# Reshaping a minibinder for a Clostridium YhcH/YjgK/YiaL family protein

The target is a YhcH/YjgK/YiaL family protein from Clostridium.

Target sequence: MIFGNIKSNENISSYPKAIQKAIQYLKENDLVNAVPGRYELDGDNMILQILDVETTERCNLRPEVHETYIDVQFLAKGKELIGCYPDMGDNEVDENLLETRDLIFYKNNENARETHLEMEEGSYAVFYPHDVHIPAIMKDESMVIRKIVIKVKVSTL

Starting minibinder: NILRRIRRMIRRIYARAMNRLQQMMYENDGGDGDLSVEELQRMMEILYEIYKRFERILDELEQ

Co-folded model of the target and the binder:
């Protein structure tokens, strides 16, 4: 898992090249007012998702993982928390959507020590297949946020 | 106040509709075969334009 901000003085040269490309795309493109949707940045190797989503209480959200793609999640406008914890292999599957959405929803894991990433405008987080994450947790109150997800195919690392 | 409540309701409806359109784009069966990816993308564009117009109207009413 990586947690950063495109406005920081970070050095990303040690990150995988495909992840560097995704972060660089976020630095070079202002997507706050872009039309929401799905866009291919490099065929199915790198997919851009522009989303307007409603944040909600943690209890309304399920932990999730992906197998084929890495998530580069970026907050363009608003506030959210993203819960995360490493997959220790003790999660109970709630819903398996791998074939249709590259997605597994887990039930809440009482043994997990969930960390909440406080996302601000310009924040990004990189979630590998072993990084369980719970996006769109509200901070203080529910709101509609502009978030960007760049899906990076694991095979291109 | 009433304008803040209306704005919150409009944003909620908008976000839920957008989320549904997004889900339909990823599901082989979710579009019913009636709507292509291009048609779904066009619907999201139209919905976004309508939403931005409501936001502008509400901004004007707050003056």
């Amino acid at each position: 898992m990586i947690f950063g901000n495109i406005k920081s003085n970070e050095n990303i040269s040690s990150y995988p090249k495909a992840i560097q490309k995704a972060i660089q795309y976020l630095k070079e493109n202002d997507l706050v007012n872009a039309v929401p949707g799905r866009y291919e940045l490099d065929g199915d190797n790198m997919i851009l998702q522009i989303l307007d989503v409603e944040t909600t209480e943690r209890c309304n959200l399920r932990p999730e993982v992906h197998e084929t793609y890495i998530d580069v999640q970026f907050l363009a406008k608003g506030k959210e928390l993203i819960g995360c914890y490493p997959d220790m292999g003790d999660n109970e599957v709630d819903e398996n959507l791998l074939e249709t959405r590259d997605l597994i929803f887990y039930k809440n894991n009482e043994n997990a020590r969930e960390t909440h990433l406080e996302m601000e405008e310009g924040s990004y987080a990189v979630f590998y297949p072993h990084d369980v994450h719970i996006p769109a947790i509200m901070k203080d109150e529910s709101m509609v946020i502009r978030k960007i997800v760049i899906k990076v195919k694991v095979s291109t690392l | 106040n009433i304008l803040r409540r209306i704005r919150r309701m409009i944003r909620r409806i908008y976000a839920r509709a957008m989320n549904r359109l997004q889900q339909m784009m990823y599901e082989n069966d979710g579009g019913d075969g009636d709507l292509s990816v291009e048609e779904l993308q066009r619907m999201m564009e139209i919905l976004y334009e309508i939403y931005k117009r409501f936001e502008r109207i509400l901004d004007e009413l707050e003056q």

Every structure and outcome described here comes from computation rather than measurement.

## The two helices and their partners

Round 1 makes two changes in the binder's helix 2, Q41Y and Y48I. Q41 hydrogen-bonds to target Y39 and to the backbone of P36 and R38, while Y48 lies against target N33, V35 and P36. The variant is a much poorer predicted binder than the start. It cannot be placed reliably on the target, so there are no new contacts to read, and either change could be responsible.

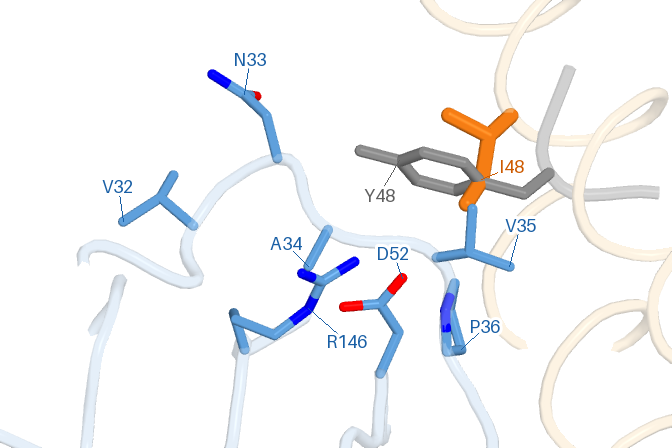
Y48I near target N33, V35 and P36, with the old side chain in gray, the new one in orange and target residues in blue. Only one of the repeated predictions is pictured each time, with dashes for its possible hydrogen bonds; the text goes by what most predictions agree on, which may be fewer bonds.

Round 2 tries A15S in helix 1, where the alanine rests against target V144. This is predicted to destabilize the complex. The serine leaves V144 and only grazes target E54. A hydroxyl with no accompanying methyl group is probably a poor match for the nonpolar valine.

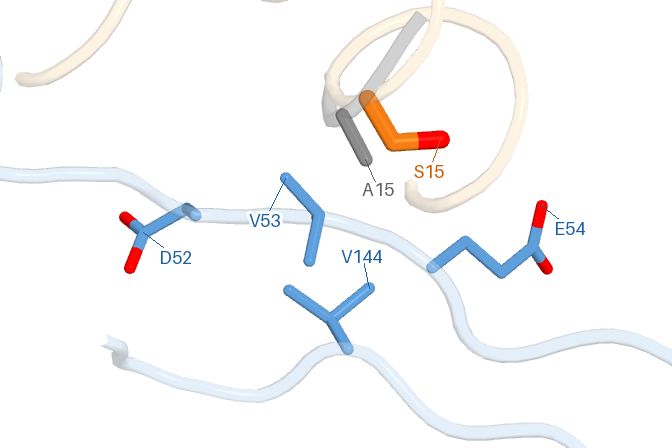
A15S beside target V53, E54 and V144.

Round 3 introduces Y26E, farther along helix 1. The tyrosine touches target R38 and Q49 and hydrogen-bonds to the latter. The result is a better predicted binder and becomes the running best. The glutamate gives up those contacts for a salt bridge with target R101, suggesting that pairing with this positive charge is worth more than what the ring supplied.

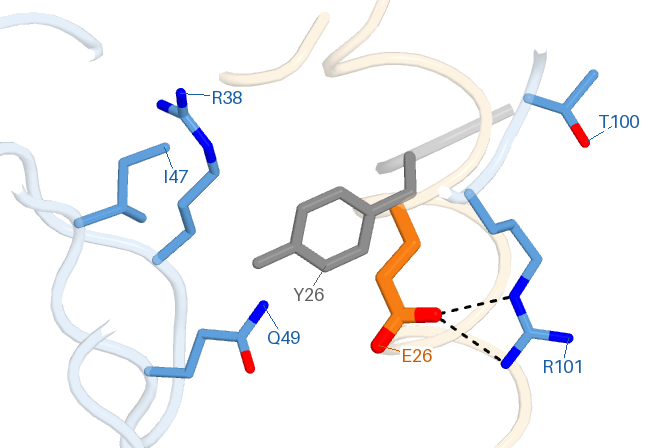
Y26E among target R38, Q49 and R101.

Round 4 tests Q41E alone. The glutamine sits against target G37 and hydrogen-bonds to the neighboring P36, R38 and Y39. Compared with the running best, the variant is a poorer predicted binder. The hydrogen bonds vanish, leaving faint contact with target R38. Glutamate has nearly the same shape as glutamine but lacks the amide NH2, so the likely problem is that it cannot donate hydrogen bonds to backbone carbonyls.

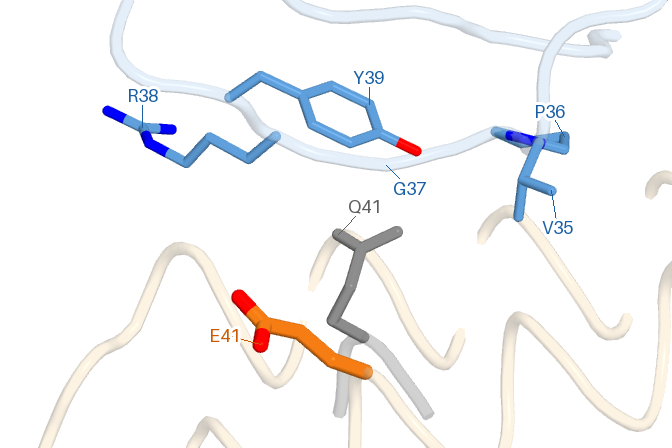
Q41E next to target P36, G37, R38 and Y39.

## Along the face of helix 1

Round 5 combines R11G, R12K, A15E and Q23F. Binder R11 skims target V144, R12 forms a salt bridge with E54, A15 rests on V144, and Q23 just reaches R101. Together the changes are predicted to destabilize the complex severely. G11 still skims V144 and F23 settles against R101, but both K12 and the unchanged binder R16 lose their salt bridges to E54. The new E15 meets target V53 and E54, putting two negative charges close together. That repulsion is a plausible cause, though glycine may also loosen the helix.

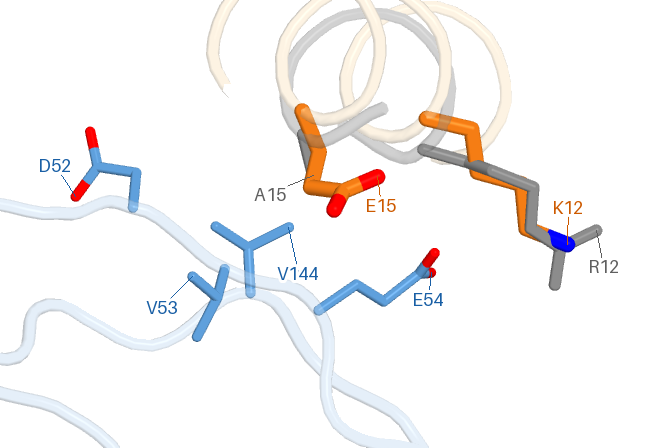
A15E and R12K near target V53, E54 and V144.

Round 6 pairs M18L with N28A. Binder M18 touches target P36, and N28 has no lasting contact with the target. The pair yields a better predicted binder, and both changes are carried forward. L18 keeps P36 and adds target D52, while A28 stays out of the interface. Elsewhere, binder Q23 gains contact with target R101 and M44 slips off P36. Leucine may fill its site more snugly, but alanine's preference for helices could contribute too.

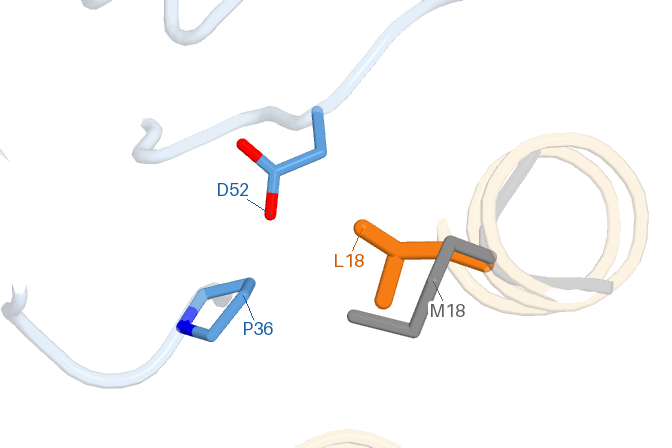
M18L beside target P36 and D52.

Round 7 makes L18F and Q22E. Binder L18 lies against target P36 and D52, and Q22 against L51. This version is a far poorer predicted binder. F18 keeps P36 but trades D52 for L51, E22 stays on L51, and binder Q23 and E27 both pull away from target R101. A bulky ring may shift the helix, or a charge may be unwelcome beside the target's leucine. The round cannot separate these explanations.

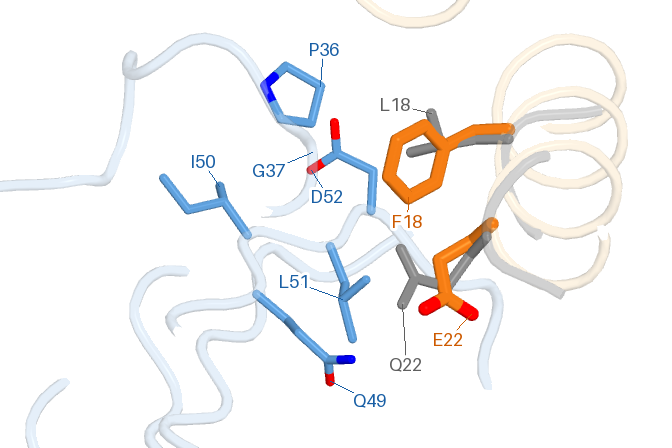
L18F and Q22E near target P36, L51 and D52.

Round 8 brings together D29E and K52P. Binder D29 forms a salt bridge with target R38, while K52, in helix 2, brushes target N33. A large destabilization of the complex is predicted. E29 preserves the salt bridge and leans on R38, P52 has no stable target contact, and binder E27 loses its contact with R101. These contacts explain little. Proline is the natural suspect, since it has no backbone NH to continue a helix's hydrogen bonding.

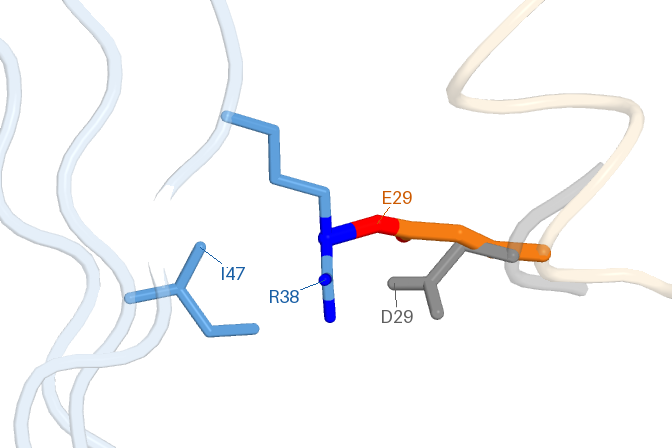
D29E with target R38 and I47.

## Helix 2 and the region around the connecting loop

Round 9 applies M25A, E27D, G30Q and M44I. Binder M25 lies on target R38 and E27 on R101. G30 makes glancing contact with target E99 and T100, as M44 does with P36 and G37. The variant is an equally good predicted binder, more or less, and the running best stands.

D27 gains a salt bridge with R101, I44 sits firmly on P36, and binder Y48 picks up target N33 and A34. However, A25 loses its hold on the target, Q30 merely grazes T100, and binder D29 loses its bridge to R38. These and other gains and losses may cancel.

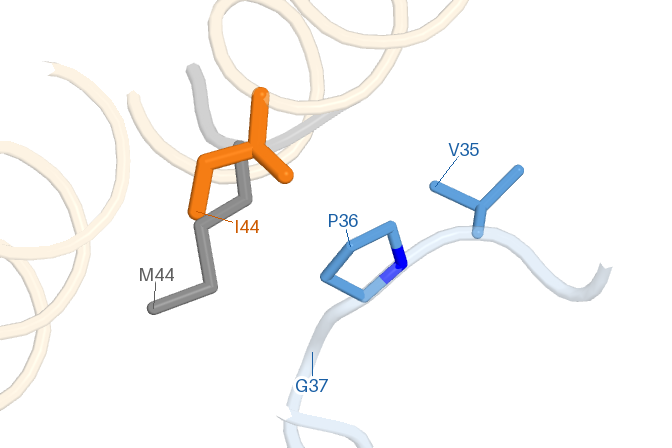
M44I beside target V35, P36 and G37.

Round 10 changes four binder residues, through R8Y, R16A, M25K and Q41D. R8 lightly touches target S142, R16 forms a salt bridge with E54, M25 lies on R38, and Q41 makes its hydrogen bonds around G37. The combination is predicted to destabilize the complex greatly. No trustworthy arrangement of the two proteins emerges. Aspartate at 41 lacks a side-chain donor, as glutamate does, and lysine at 25 could repel target R38, but neither change is tested alone.

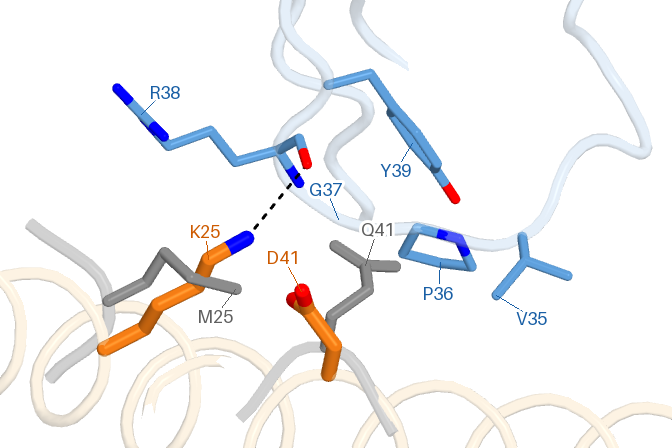
Q41D and M25K near target P36, R38 and Y39.

Round 11 tries A15T, Q22M, D32R and M44I. In the running best, A15 touches target V53 and V144, and Q22 touches L51. D32, in the binder's loop, skims target T100, while M44 skims P36 and G37. The set is predicted to stabilize the complex, and all four changes enter the running best.

T15 keeps both valines, perhaps because threonine has the methyl group that serine lacks. M22 spreads across target G37, Q49 and L51, and I44 nestles against P36 and G37. R32 rests on T100 and forms a salt bridge with target E99. Closer nonpolar packing and the new charge pair probably share the credit. The gain comes even though binder R16 loses its bridge to target E54 and binder D29 ends up near the like-charged target E40.

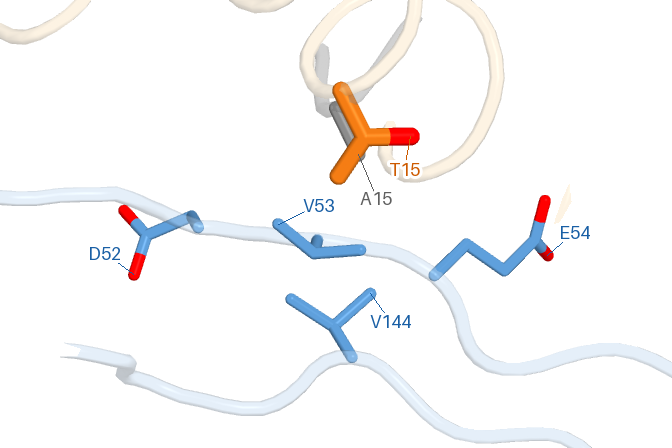
A15T beside target V53 and V144.

Round 12 isolates E27D, at a binder position in light contact with target T100 and R101. The predicted stability of the complex is essentially unchanged, and the change is not kept. D27 forms a salt bridge with R101, and binder R32 adds a hydrogen bond to the T100 backbone. Since binder E26 already pairs with R101, a second acidic partner may have little to add.

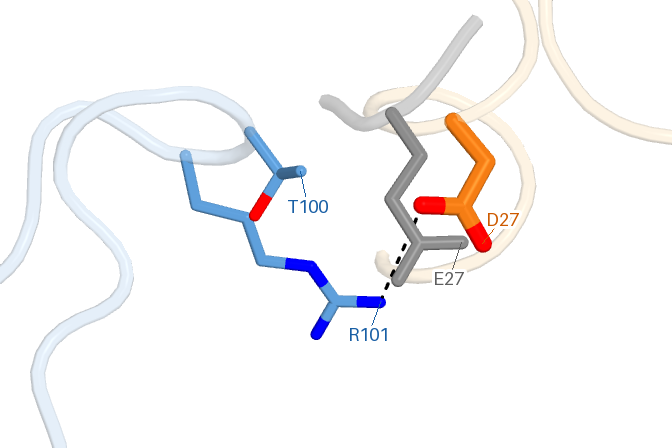
E27D next to target T100 and R101.

## Around target P36, R38 and R101

Round 13 makes E26D and Q41E. Binder E26 lies along target R101 in a salt bridge, and Q41 hydrogen-bonds to target P36, R38 and Y39. The outcome is a poorer predicted binder. D26 loses the bridge and only brushes its neighbors, probably because it is one carbon shorter. E41 again loses the hydrogen bonds. As Q41E is unfavorable by itself in round 4, the cost of E26D remains uncertain.

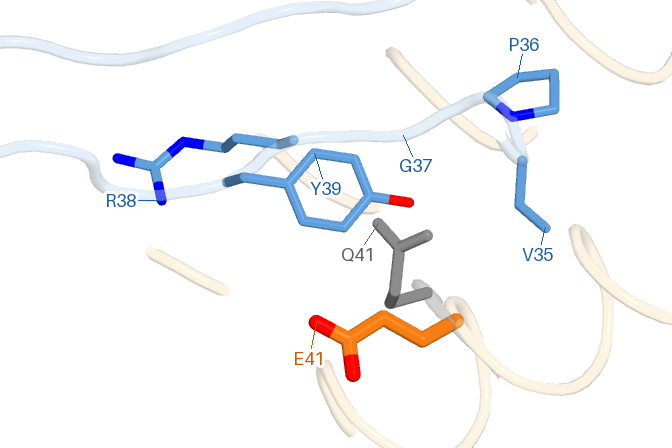
Q41E near target P36, R38 and Y39.

Round 14 couples M25E with Y48F. Binder M25 rests on target R38, and Y48 on V35 and P36. The changes give a much poorer predicted binder. With no dependable model of the complex, contacts cannot explain why. An acid near an arginine and the removal of one hydroxyl both look harmless on paper, yet at least one, or their combination, is poorly tolerated.

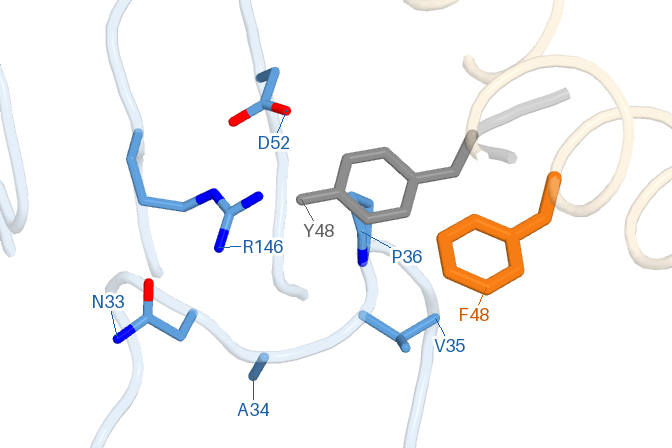
Y48F near target N33, V35 and P36.

Round 15 joins R4A to E27D. Binder R4 makes no persistent target contact, and E27 grazes target T100 and R101. The variant is neither a better nor a poorer predicted binder to any clear degree, so the running best stays. A4 remains outside the interface. D27 again bridges to R101, while binder Q23 loses contact with that arginine and binder R32 approaches its like charge. An added salt bridge evidently need not bring a net gain.

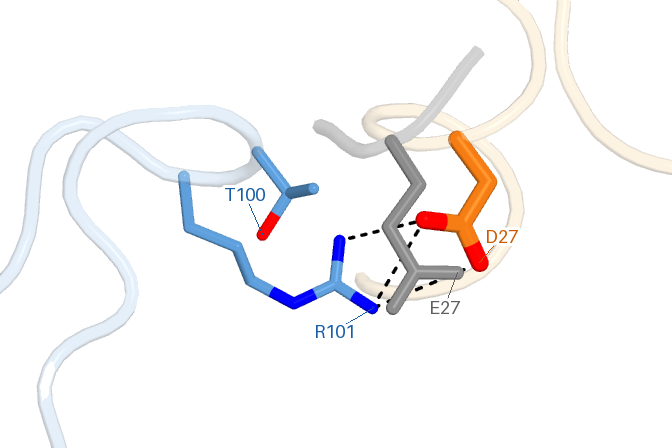
E27D beside target T100 and R101.

Round 16 applies L18I, M22G, D29E and E45D. Binder L18 touches target P36, L51 and D52, and M22 covers G37, Q49 and L51. D29 pairs with target R38, and E45 rests on V35. These changes are predicted to destabilize the complex sharply. E29 keeps the salt bridge, but I18 and D45 retain only faint contacts and G22 has no lasting ones. Binder Q41 also loses its hydrogen bond to target Y39. Loss of packing in the middle of the interface is the likely cause, though no single change can be blamed.

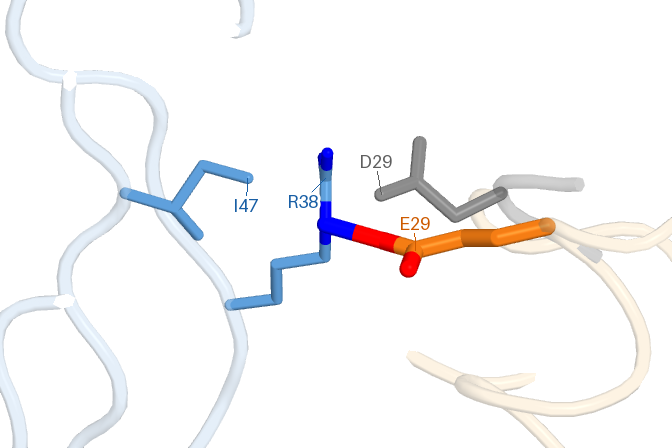
D29E near target R38 and I47.

## What this target wants

The best design overall comes from round 11 and carries A15T, M18L, Q22M, Y26E, N28A, D32R and M44I. It is a far better predicted binder than the start, and its interface is modelled with confidence.

Final sequence: NILRRIRRMIRRIYTRALNRLMQMMEEADGGRGDLSVEELQRMIEILYEIYKRFERILDELEQ

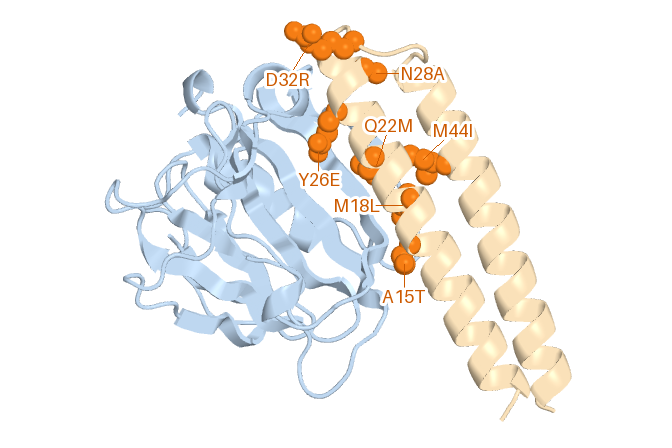
The final complex, with the target in pale blue, the binder in pale orange and side chains that differ from the start as orange spheres.

The predictions favor nonpolar side chains over target P36, G37 and L51, supplied by binder L18, M22 and I44, with Y48 covering V35 and P36. Binder position 15 suits a small residue that offers a methyl group to target V53 and V144. At position 41 they favor glutamine, whose amide can hydrogen-bond to the target backbone.

Around this center, the favored design matches charges: binder E26 with target R101, D29 with R38, R32 with E99, and R12 with E54. Binder Y14 adds a hydrogen bond to target D52. Of these pairings, only the one at position 26 is supported by a gain from a single change.

The clearest things to avoid are serine at binder position 15 and glutamate at 41, while aspartate at 27 offers no predicted gain. With less certainty, because they appear only in combinations, the predictions also disfavor an acid at 15, phenylalanine or isoleucine at 18, glutamate or glycine at 22, a charge at 25, replacing Y48, and proline within helix 2.